Researcher: The target is a host attachment protein from Flavobacterium.

Target sequence: METAKKIGICMDAASAHVIRFLMEPSEIVTVKSEFTKEEEENAMRKGESHMHNKEQHMQKEYYKELGDIILNYNEVILFGPTNAKAELFNLLKEDNRFSKIKIEMKETDKMNHDQQLSYVQSYFSNTRPTA

Starting nanobody, numbered sequentially along the chain: QVQLVETGGGSVQAGDSLTLSCAASERIDSFFNIGWYRQVPGKEREPVAALFLLNGVTNYADSVEGRFTISRDNAKNTMYLRMSSLKPEDTAVYYCAAYRSGSYGKRYPYWGQGTQVTVSS

A model of the two together, with the target as the first chain:
Amino acid sequence: METAKKIGICMDAASAHVIRFLMEPSEIVTVKSEFTKEEEENAMRKGESHMHNKEQHMQKEYYKELGDIILNYNEVILFGPTNAKAELFNLLKEDNRFSKIKIEMKETDKMNHDQQLSYVQSYFSNTRPTA
Amino acid sequence: QVQLVETGGGSVQAGDSLTLSCAASERIDSFFNIGWYRQVPGKEREPVAALFLLNGVTNYADSVEGRFTISRDNAKNTMYLRMSSLKPEDTAVYYCAAYRSGSYGKRYPYWGQGTQVTVSS
């Protein structure tokens, strides 16, 4: 199974950077929660219970979109500084479609794009220090 | 403009070793990553080796793992591909490449002109 499709996802509750493990550096693909955009605009008027229900629905849609991406891969590393990766992981483990996908989580500090790409390369590489 | 110039190509016998060089017009450590690619006529260019400069990680195509080594010499602004145990299947035009970071996670490639490597059985 040497053609294993591997992906890293650096995420929080607002957005995720999706990074394929390739020899050629790929562009980072960004997935954003629609809730985050609306909440930033609505922050000045917070307080509605119906907004809480909308928040939960949009958060589930964000995690579902990430799950749909993950279904295309054999191995996934979820990383980042917040609890969002654990929330996603718990959601996915209740779904049999993901039972054969290896999903790992790592707590990390906040990273810029270069650090995220380098992290994914390091995590999946079989680098040998000598020829 | 970044310029990359490959040297060291040539004809060798199966089992031989060969080292390719790629001189850069700018510092090697100014790039996000460096690498080597190869192309056989009628096929797409394929990656062979990559070195990610932030953390020193290397990555190799399965077909060359254990036989090829990417390296660099920052003082000479030069990257290398040391190829050992060469096979006829390694016959290709070899290109060095370097990528620079851009906005929004984009990477901007710079390519060398290519150098021919021919491995006889």

Modeller: All the structures and binding effects here are computed predictions, not laboratory measurements.

Researcher: What happens with F32G in CDR1, F52H in CDR2 and S101G in CDR3?

Modeller: Predicted affinity falls sharply, and no reliable complex emerges. In the starting nanobody, our template, Phe32 rests against Asp114 and Leu117 on a target helix, Phe52 meets the target's Gln121, and Ser101 hydrogen-bonds to Asp114. Glycine removes side chains and histidine is more polar than phenylalanine, so any of these replacements could contribute.

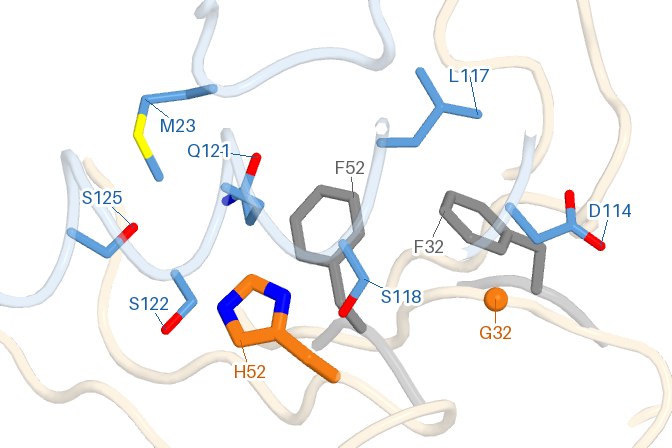
F52H and F32G near the target's Asp114, Leu117 and Gln121, with old side chains gray, new ones orange and target residues blue. Here and below, any dashes link polar atoms that lie close in one sampled model; the discussion ignores those that don't recur across predictions.

Researcher: And F32L with F52K and, in CDR3, R107G?

Modeller: This variant ranks far worse, with no dependable placement on the target. Leucine keeps position 32 hydrophobic, but lysine puts a charge where a ring was, and glycine removes the arginine that lay against the target's Pro25 and Leu117. Their effects cannot be separated.

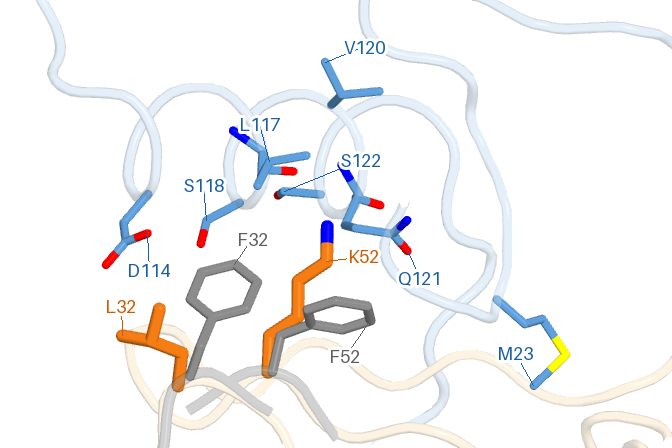
F32L and F52K, overlaid on the earlier pose, near the target's Asp114, Leu117 and Gln121.

Researcher: What about N59T in CDR2?

Modeller: It is predicted to be very harmful. The binder's Asn59 touches the target's Met23 and hydrogen-bonds to Gln121, bridging a loop and the helix. The variant's pose is uncertain, but the shorter, branched threonine probably cannot reach as the amide does.

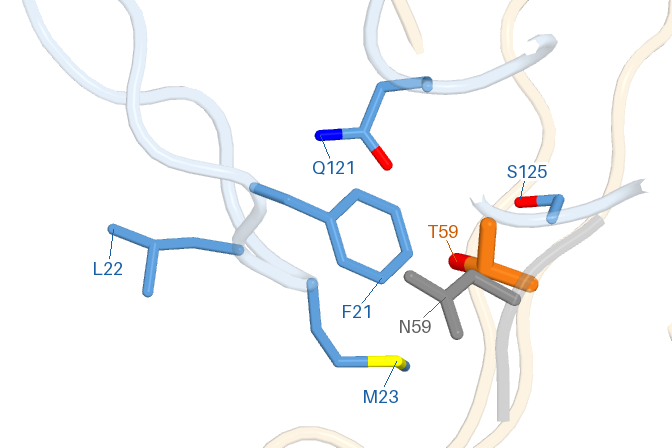
N59T near the target's Met23, Gln121 and Ser125.

Researcher: How does S101N fare?

Modeller: It scores far below the template and has no clear binding mode. The small hydroxyl of the binder's Ser101 suits the carboxylate of the target's Asp114. Asparagine can also donate hydrogen bonds, so size or geometry is the likely problem.

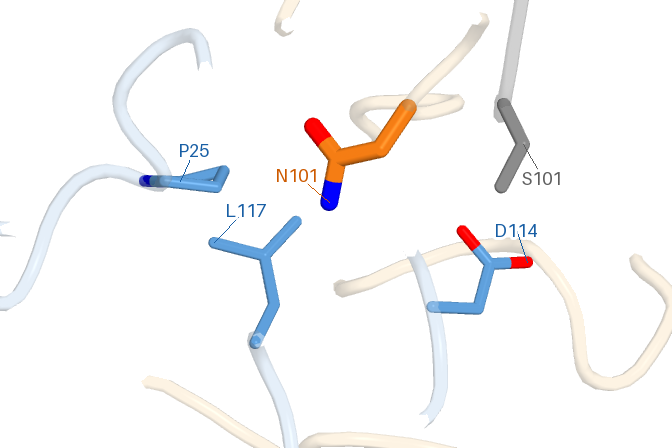
S101N, overlaid on the earlier pose, near the target's Pro25, Asp114 and Leu117.

Researcher: What does N33D do in CDR1?

Modeller: Predicted affinity decreases steeply, leaving the complex ill defined. The binder's Asn33 sits against the target's Pro25. Aspartate has almost the same shape, which suggests that its charge is unwelcome beside a nonpolar ring in a loop already carrying Glu24 and Glu27.

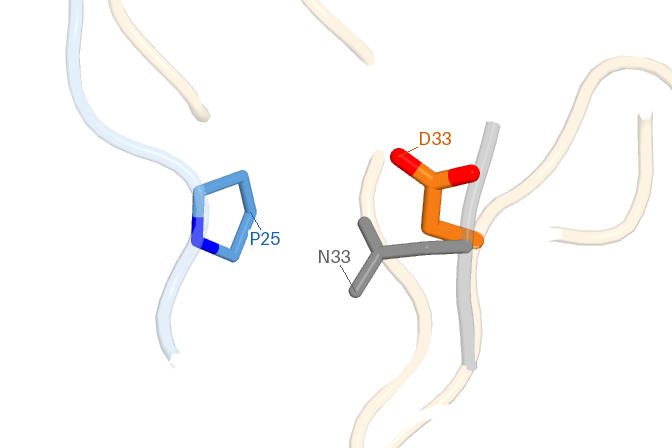
N33D, overlaid on the earlier pose, beside the target's Pro25.

Researcher: Suppose F52L is combined with Y99L and G105F in CDR3?

Modeller: That ranks far worse, and the pose cannot be trusted. The binder gives up the ring at 52 as well as Tyr99, which hydrogen-bonded to the target's Glu24 and covered Pro25. It also adds bulk at Gly105, whose backbone bonded to the target's His113. No single replacement can be blamed.

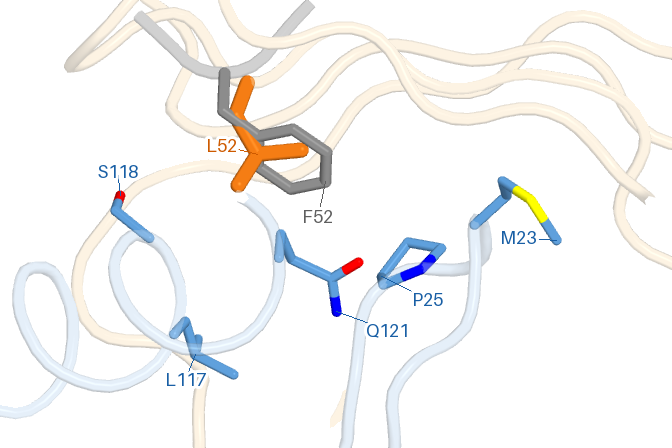
F52L near the target's Met23, Pro25 and Gln121.

Researcher: What about L54R in CDR2?

Modeller: Predicted affinity falls a long way, with no convincing complex. The binder's Leu54 lies along the target helix at Gln115 and Ser118. Although those residues are polar, the spot seems to suit a compact hydrophobic group more than a long, charged one.

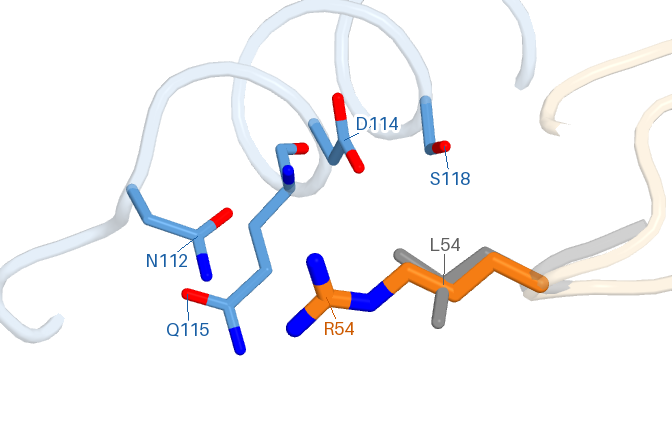
L54R, overlaid on the earlier pose, near the target's Asp114, Gln115 and Ser118.

Researcher: And S101Q?

Modeller: It scores far below the template, again without a settled pose. Like asparagine, glutamine fails to substitute for the serine that bonds to the target's Asp114. There may simply be too little room for an amide.

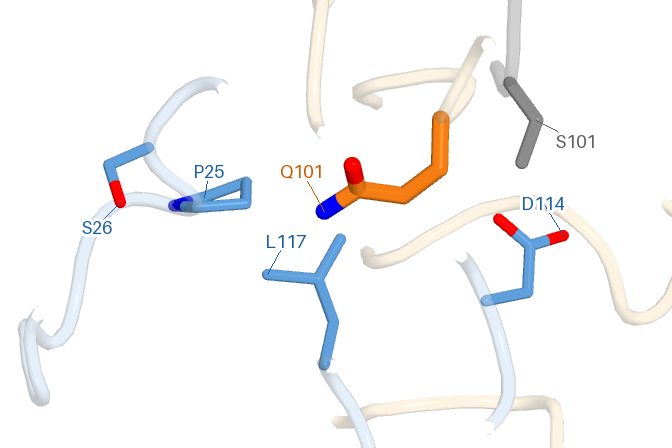
S101Q, overlaid on the earlier pose, near the target's Pro25, Asp114 and Leu117.

Researcher: How do F32H, F52L and V57S behave together?

Modeller: The combination is predicted to be very harmful, and its placement is unreliable. The binder's Val57, in CDR2, normally leans on the target's Gln121 and Ser122. All these replacements reduce the nonpolar surface facing the helix, which may explain the loss.

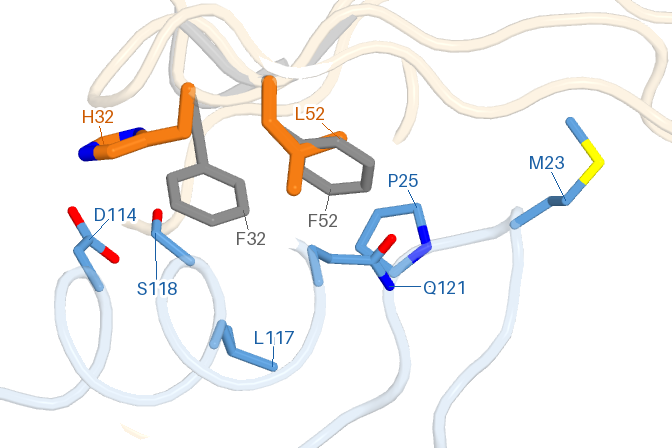
F32H and F52L, overlaid on the earlier pose, near the target's Asp114, Leu117 and Gln121.

Researcher: What happens with G105Y?

Modeller: Predicted affinity rises, and this variant becomes the template. The backbone bond from position 105 to the target's His113 disappears, and the tyrosine makes no consistent contact. Elsewhere, the binder's Asn33 bonds to the backbone of the target's Met23, while Ala50 and Phe52 close against that methionine. The binder's Tyr37 loses the target's Glu24, and Arg107 loses Pro25. The benefit may be indirect, through a resettling of the interface.

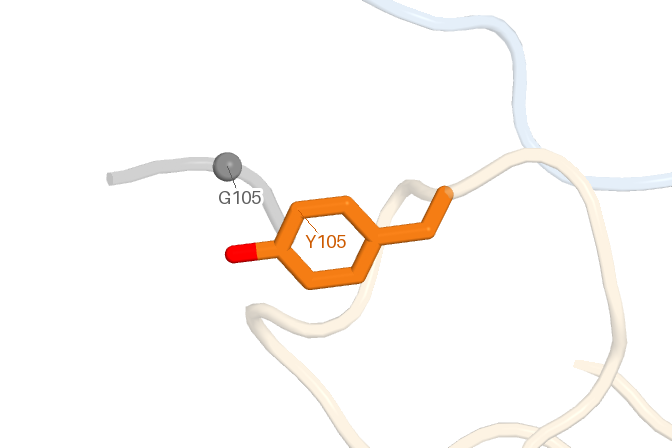
G105Y, with the old binder overlaid on the new pose and no target residue near enough to draw.

Researcher: What does Y99W do on that template?

Modeller: Predicted affinity is essentially unchanged, so the template stays. Tryptophan covers the target's Glu24 and Pro25 just as tyrosine does here. The binder's framework Tyr37 gains a hydrogen bond to Glu24, without evident benefit.

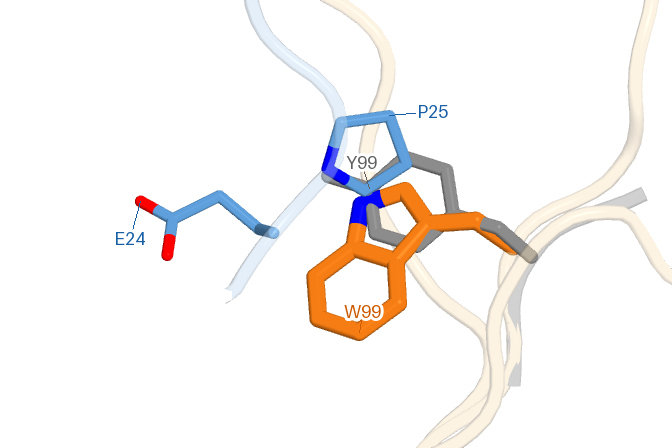
Y99W beside the target's Glu24 and Pro25.

Researcher: And L54Y with S101N and, in CDR3, G102D?

Modeller: This ranks far worse, and the nanobody binds in a different modelled pose. Position 54 leaves the target's Asp114, Gln115 and Ser118, and its tyrosine bonds to the backbone of Phe124. The binder's Asn101 loses serine's bond to Asp114, and Asp102 finds no lasting partner. S101N is damaging alone in the starting design and might suffice here, though a new negative charge near Asp114 could add to it.

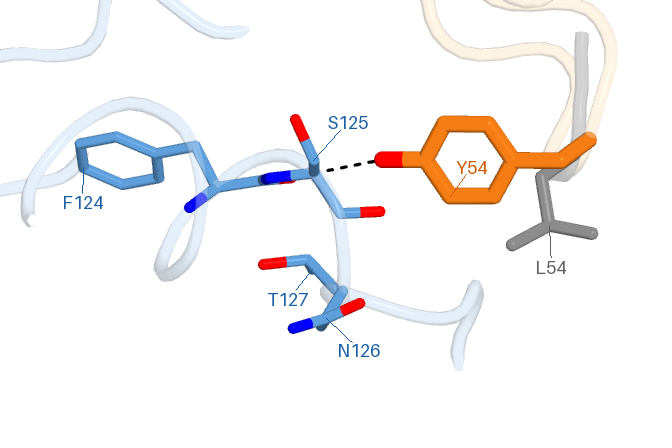
L54Y, with the old binder overlaid on the new pose, near the target's Phe124, Ser125 and Thr127.

Researcher: What about F32L, N33A and R107L together?

Modeller: Predicted affinity increases, and all three enter the template. The binder's Arg107 had no stable contact left, whereas Leu107 lies along the target's Pro25, Ser26 and Glu27. Leu32 keeps the target's Pro25 and Asp114 but releases Leu117. Ala33 stays against Pro25 and loses the bond to Met23's backbone, which the binder's Asn59 now contacts instead. The binder's Tyr37 regains Glu24, while Ala50 and Phe52 leave Met23 and Leu54 leaves Asp114. A nonpolar surround for Pro25 plausibly helps, but the credit belongs to the set.

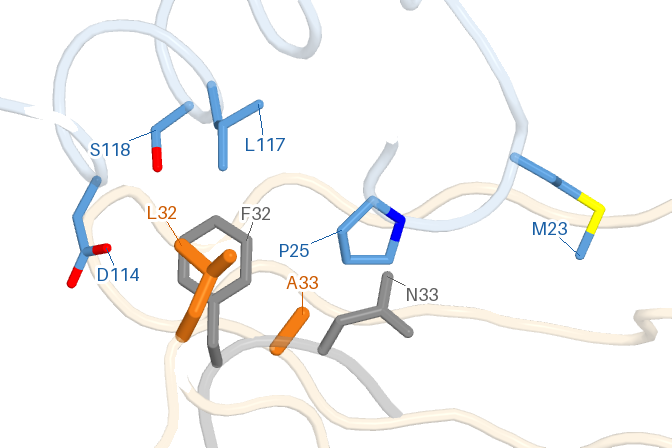
F32L and N33A near the target's Met23, Pro25, Asp114 and Leu117.

Researcher: How does Y99W fare in this setting?

Modeller: It ranks better and joins the template. Here the binder's Tyr99 touches only the target's Pro25, while the larger tryptophan reaches Glu24 too, and the binder's Tyr37 loses its hold on that glutamate. The same replacement is neutral on the previous template, perhaps because tyrosine already covers both residues there.

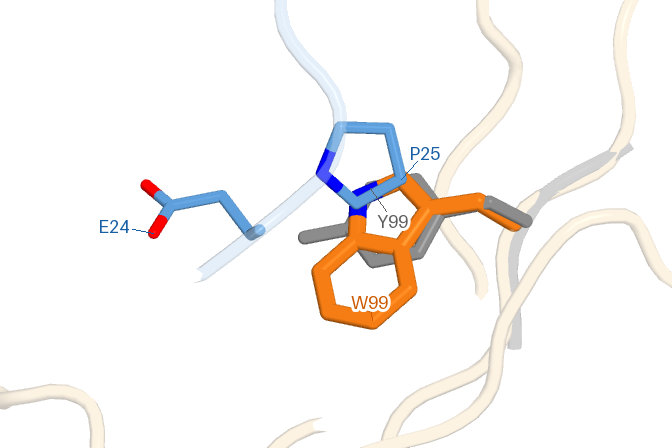
Y99W against the target's Glu24 and Pro25.

Researcher: And F52L by itself?

Modeller: Predicted affinity falls drastically, and no credible pose remains. In this template the binder's Phe52 spans the target's Glu24 and Pro25 in the loop and Gln121 in the helix. Leucine is hydrophobic too, so the ring's breadth and flatness probably matter. That fits the poor showing of every variant that replaces Phe52.

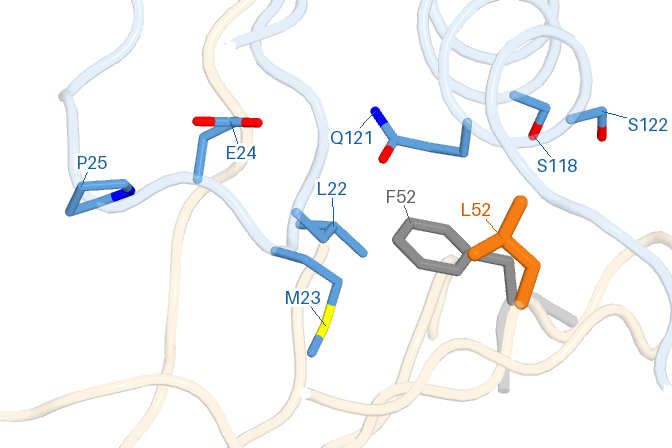
F52L near the target's Glu24, Pro25 and Gln121.

Researcher: What does T58E do in CDR2?

Modeller: It is predicted to be harmless but no help, and is not kept. The binder's Thr58 only grazes the target's Ser125 and Thr127. Glutamate makes no persistent contact, even with the target's Arg128 nearby.

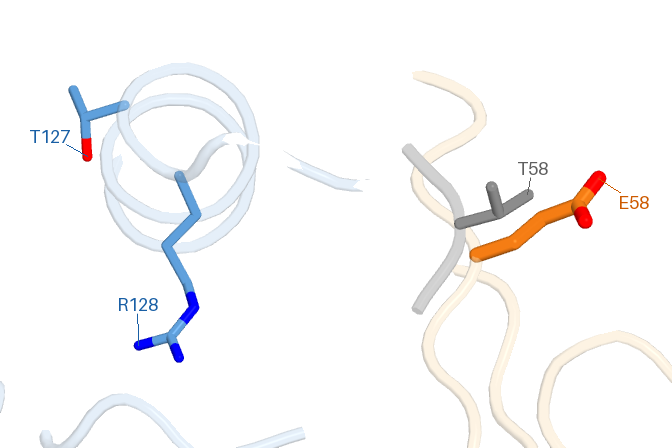
T58E near the target's Thr127 and Arg128.

Researcher: What about G102L, Y105G and K106R, all in CDR3?

Modeller: The variant scores about level with the template, which stays. By now the binder's Tyr105 nestles against the target's His17, Ile28 and His113. Glycine gives that up, and the binder's Ser101 also slips off His113. However, Leu102 reaches Ile28 and His113, and its backbone bonds to Asp114. Position 106 goes from brushing His113 to no regular contact. Leucine may be compensating for tyrosine by covering much the same patch.

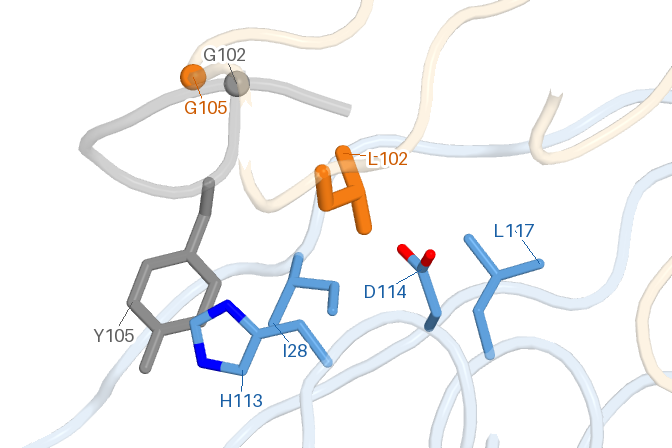
Y105G and G102L, with the old binder overlaid on the new pose, near the target's Ile28, His113 and Asp114.

Researcher: And P109T in CDR3?

Modeller: Predicted affinity hardly moves, so proline stays. Neither residue engages the target consistently. The binder's Tyr37 recovers its hydrogen bond to the target's Glu24, again with no apparent gain.

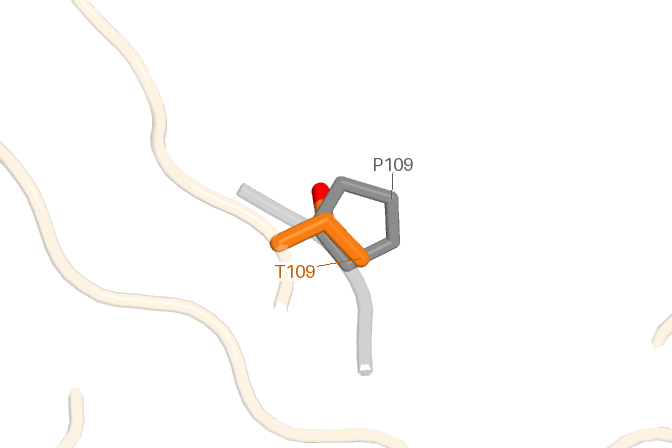
P109T, with no target residue near enough to draw.

Researcher: Which design is best overall?

Modeller: The template carrying F32L, N33A, Y99W, G105Y and R107L. It ranks far better than the start, and its interface is predicted with confidence.

Final sequence: QVQLVETGGGSVQAGDSLTLSCAASERIDSFLAIGWYRQVPGKEREPVAALFLLNGVTNYADSVEGRFTISRDNAKNTMYLRMSSLKPEDTAVYYCAAWRSGSYYKLYPYWGQGTQVTVSS

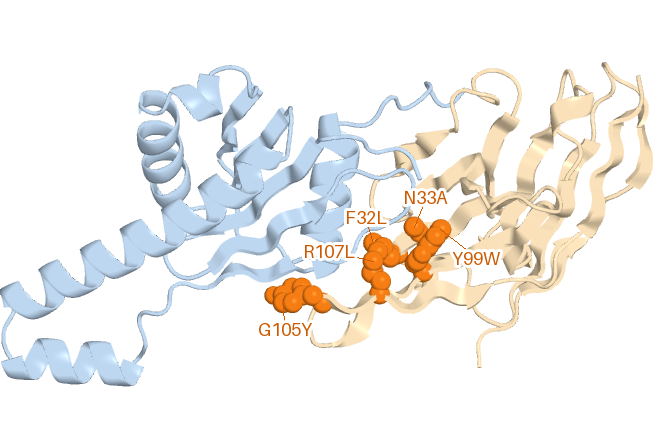
The final complex, with the target pale blue, the binder pale orange and side chains that differ from the start as orange spheres.

Researcher: So what does this target want from a binder?

Modeller: The predictions favor a binder that grips both the target's Met23 to Ile28 loop and its His113 to Ser122 helix. They favor surrounding the target's Pro25 with hydrophobic side chains: Leu32, Ala33, Phe52, Trp99 and Leu107. The binder's Phe52 and Asn59 link loop and helix, and appear to need an aromatic ring and an amide respectively.

Along the helix, the preferred binder residues are a small Ser101 bonding to the target's Asp114, and a compact Leu54. Asn55 bonds to the target's Ser118 backbone, and Val57 covers Gln121 and Ser122. The target's Ile28 and His113 accept a bulky group, from Tyr105 or possibly a leucine at 102. In the binder's framework, Pro47 meets the target's Met23 and Glu65 forms a salt bridge with Arg128, though no variant probes either.

The predictions argue against aspartate at binder position 33, arginine at 54, threonine at 59, larger side chains at 101 and losing the ring at 52. Positions 58 and 109 tolerate the replacements tried, but gain nothing from them.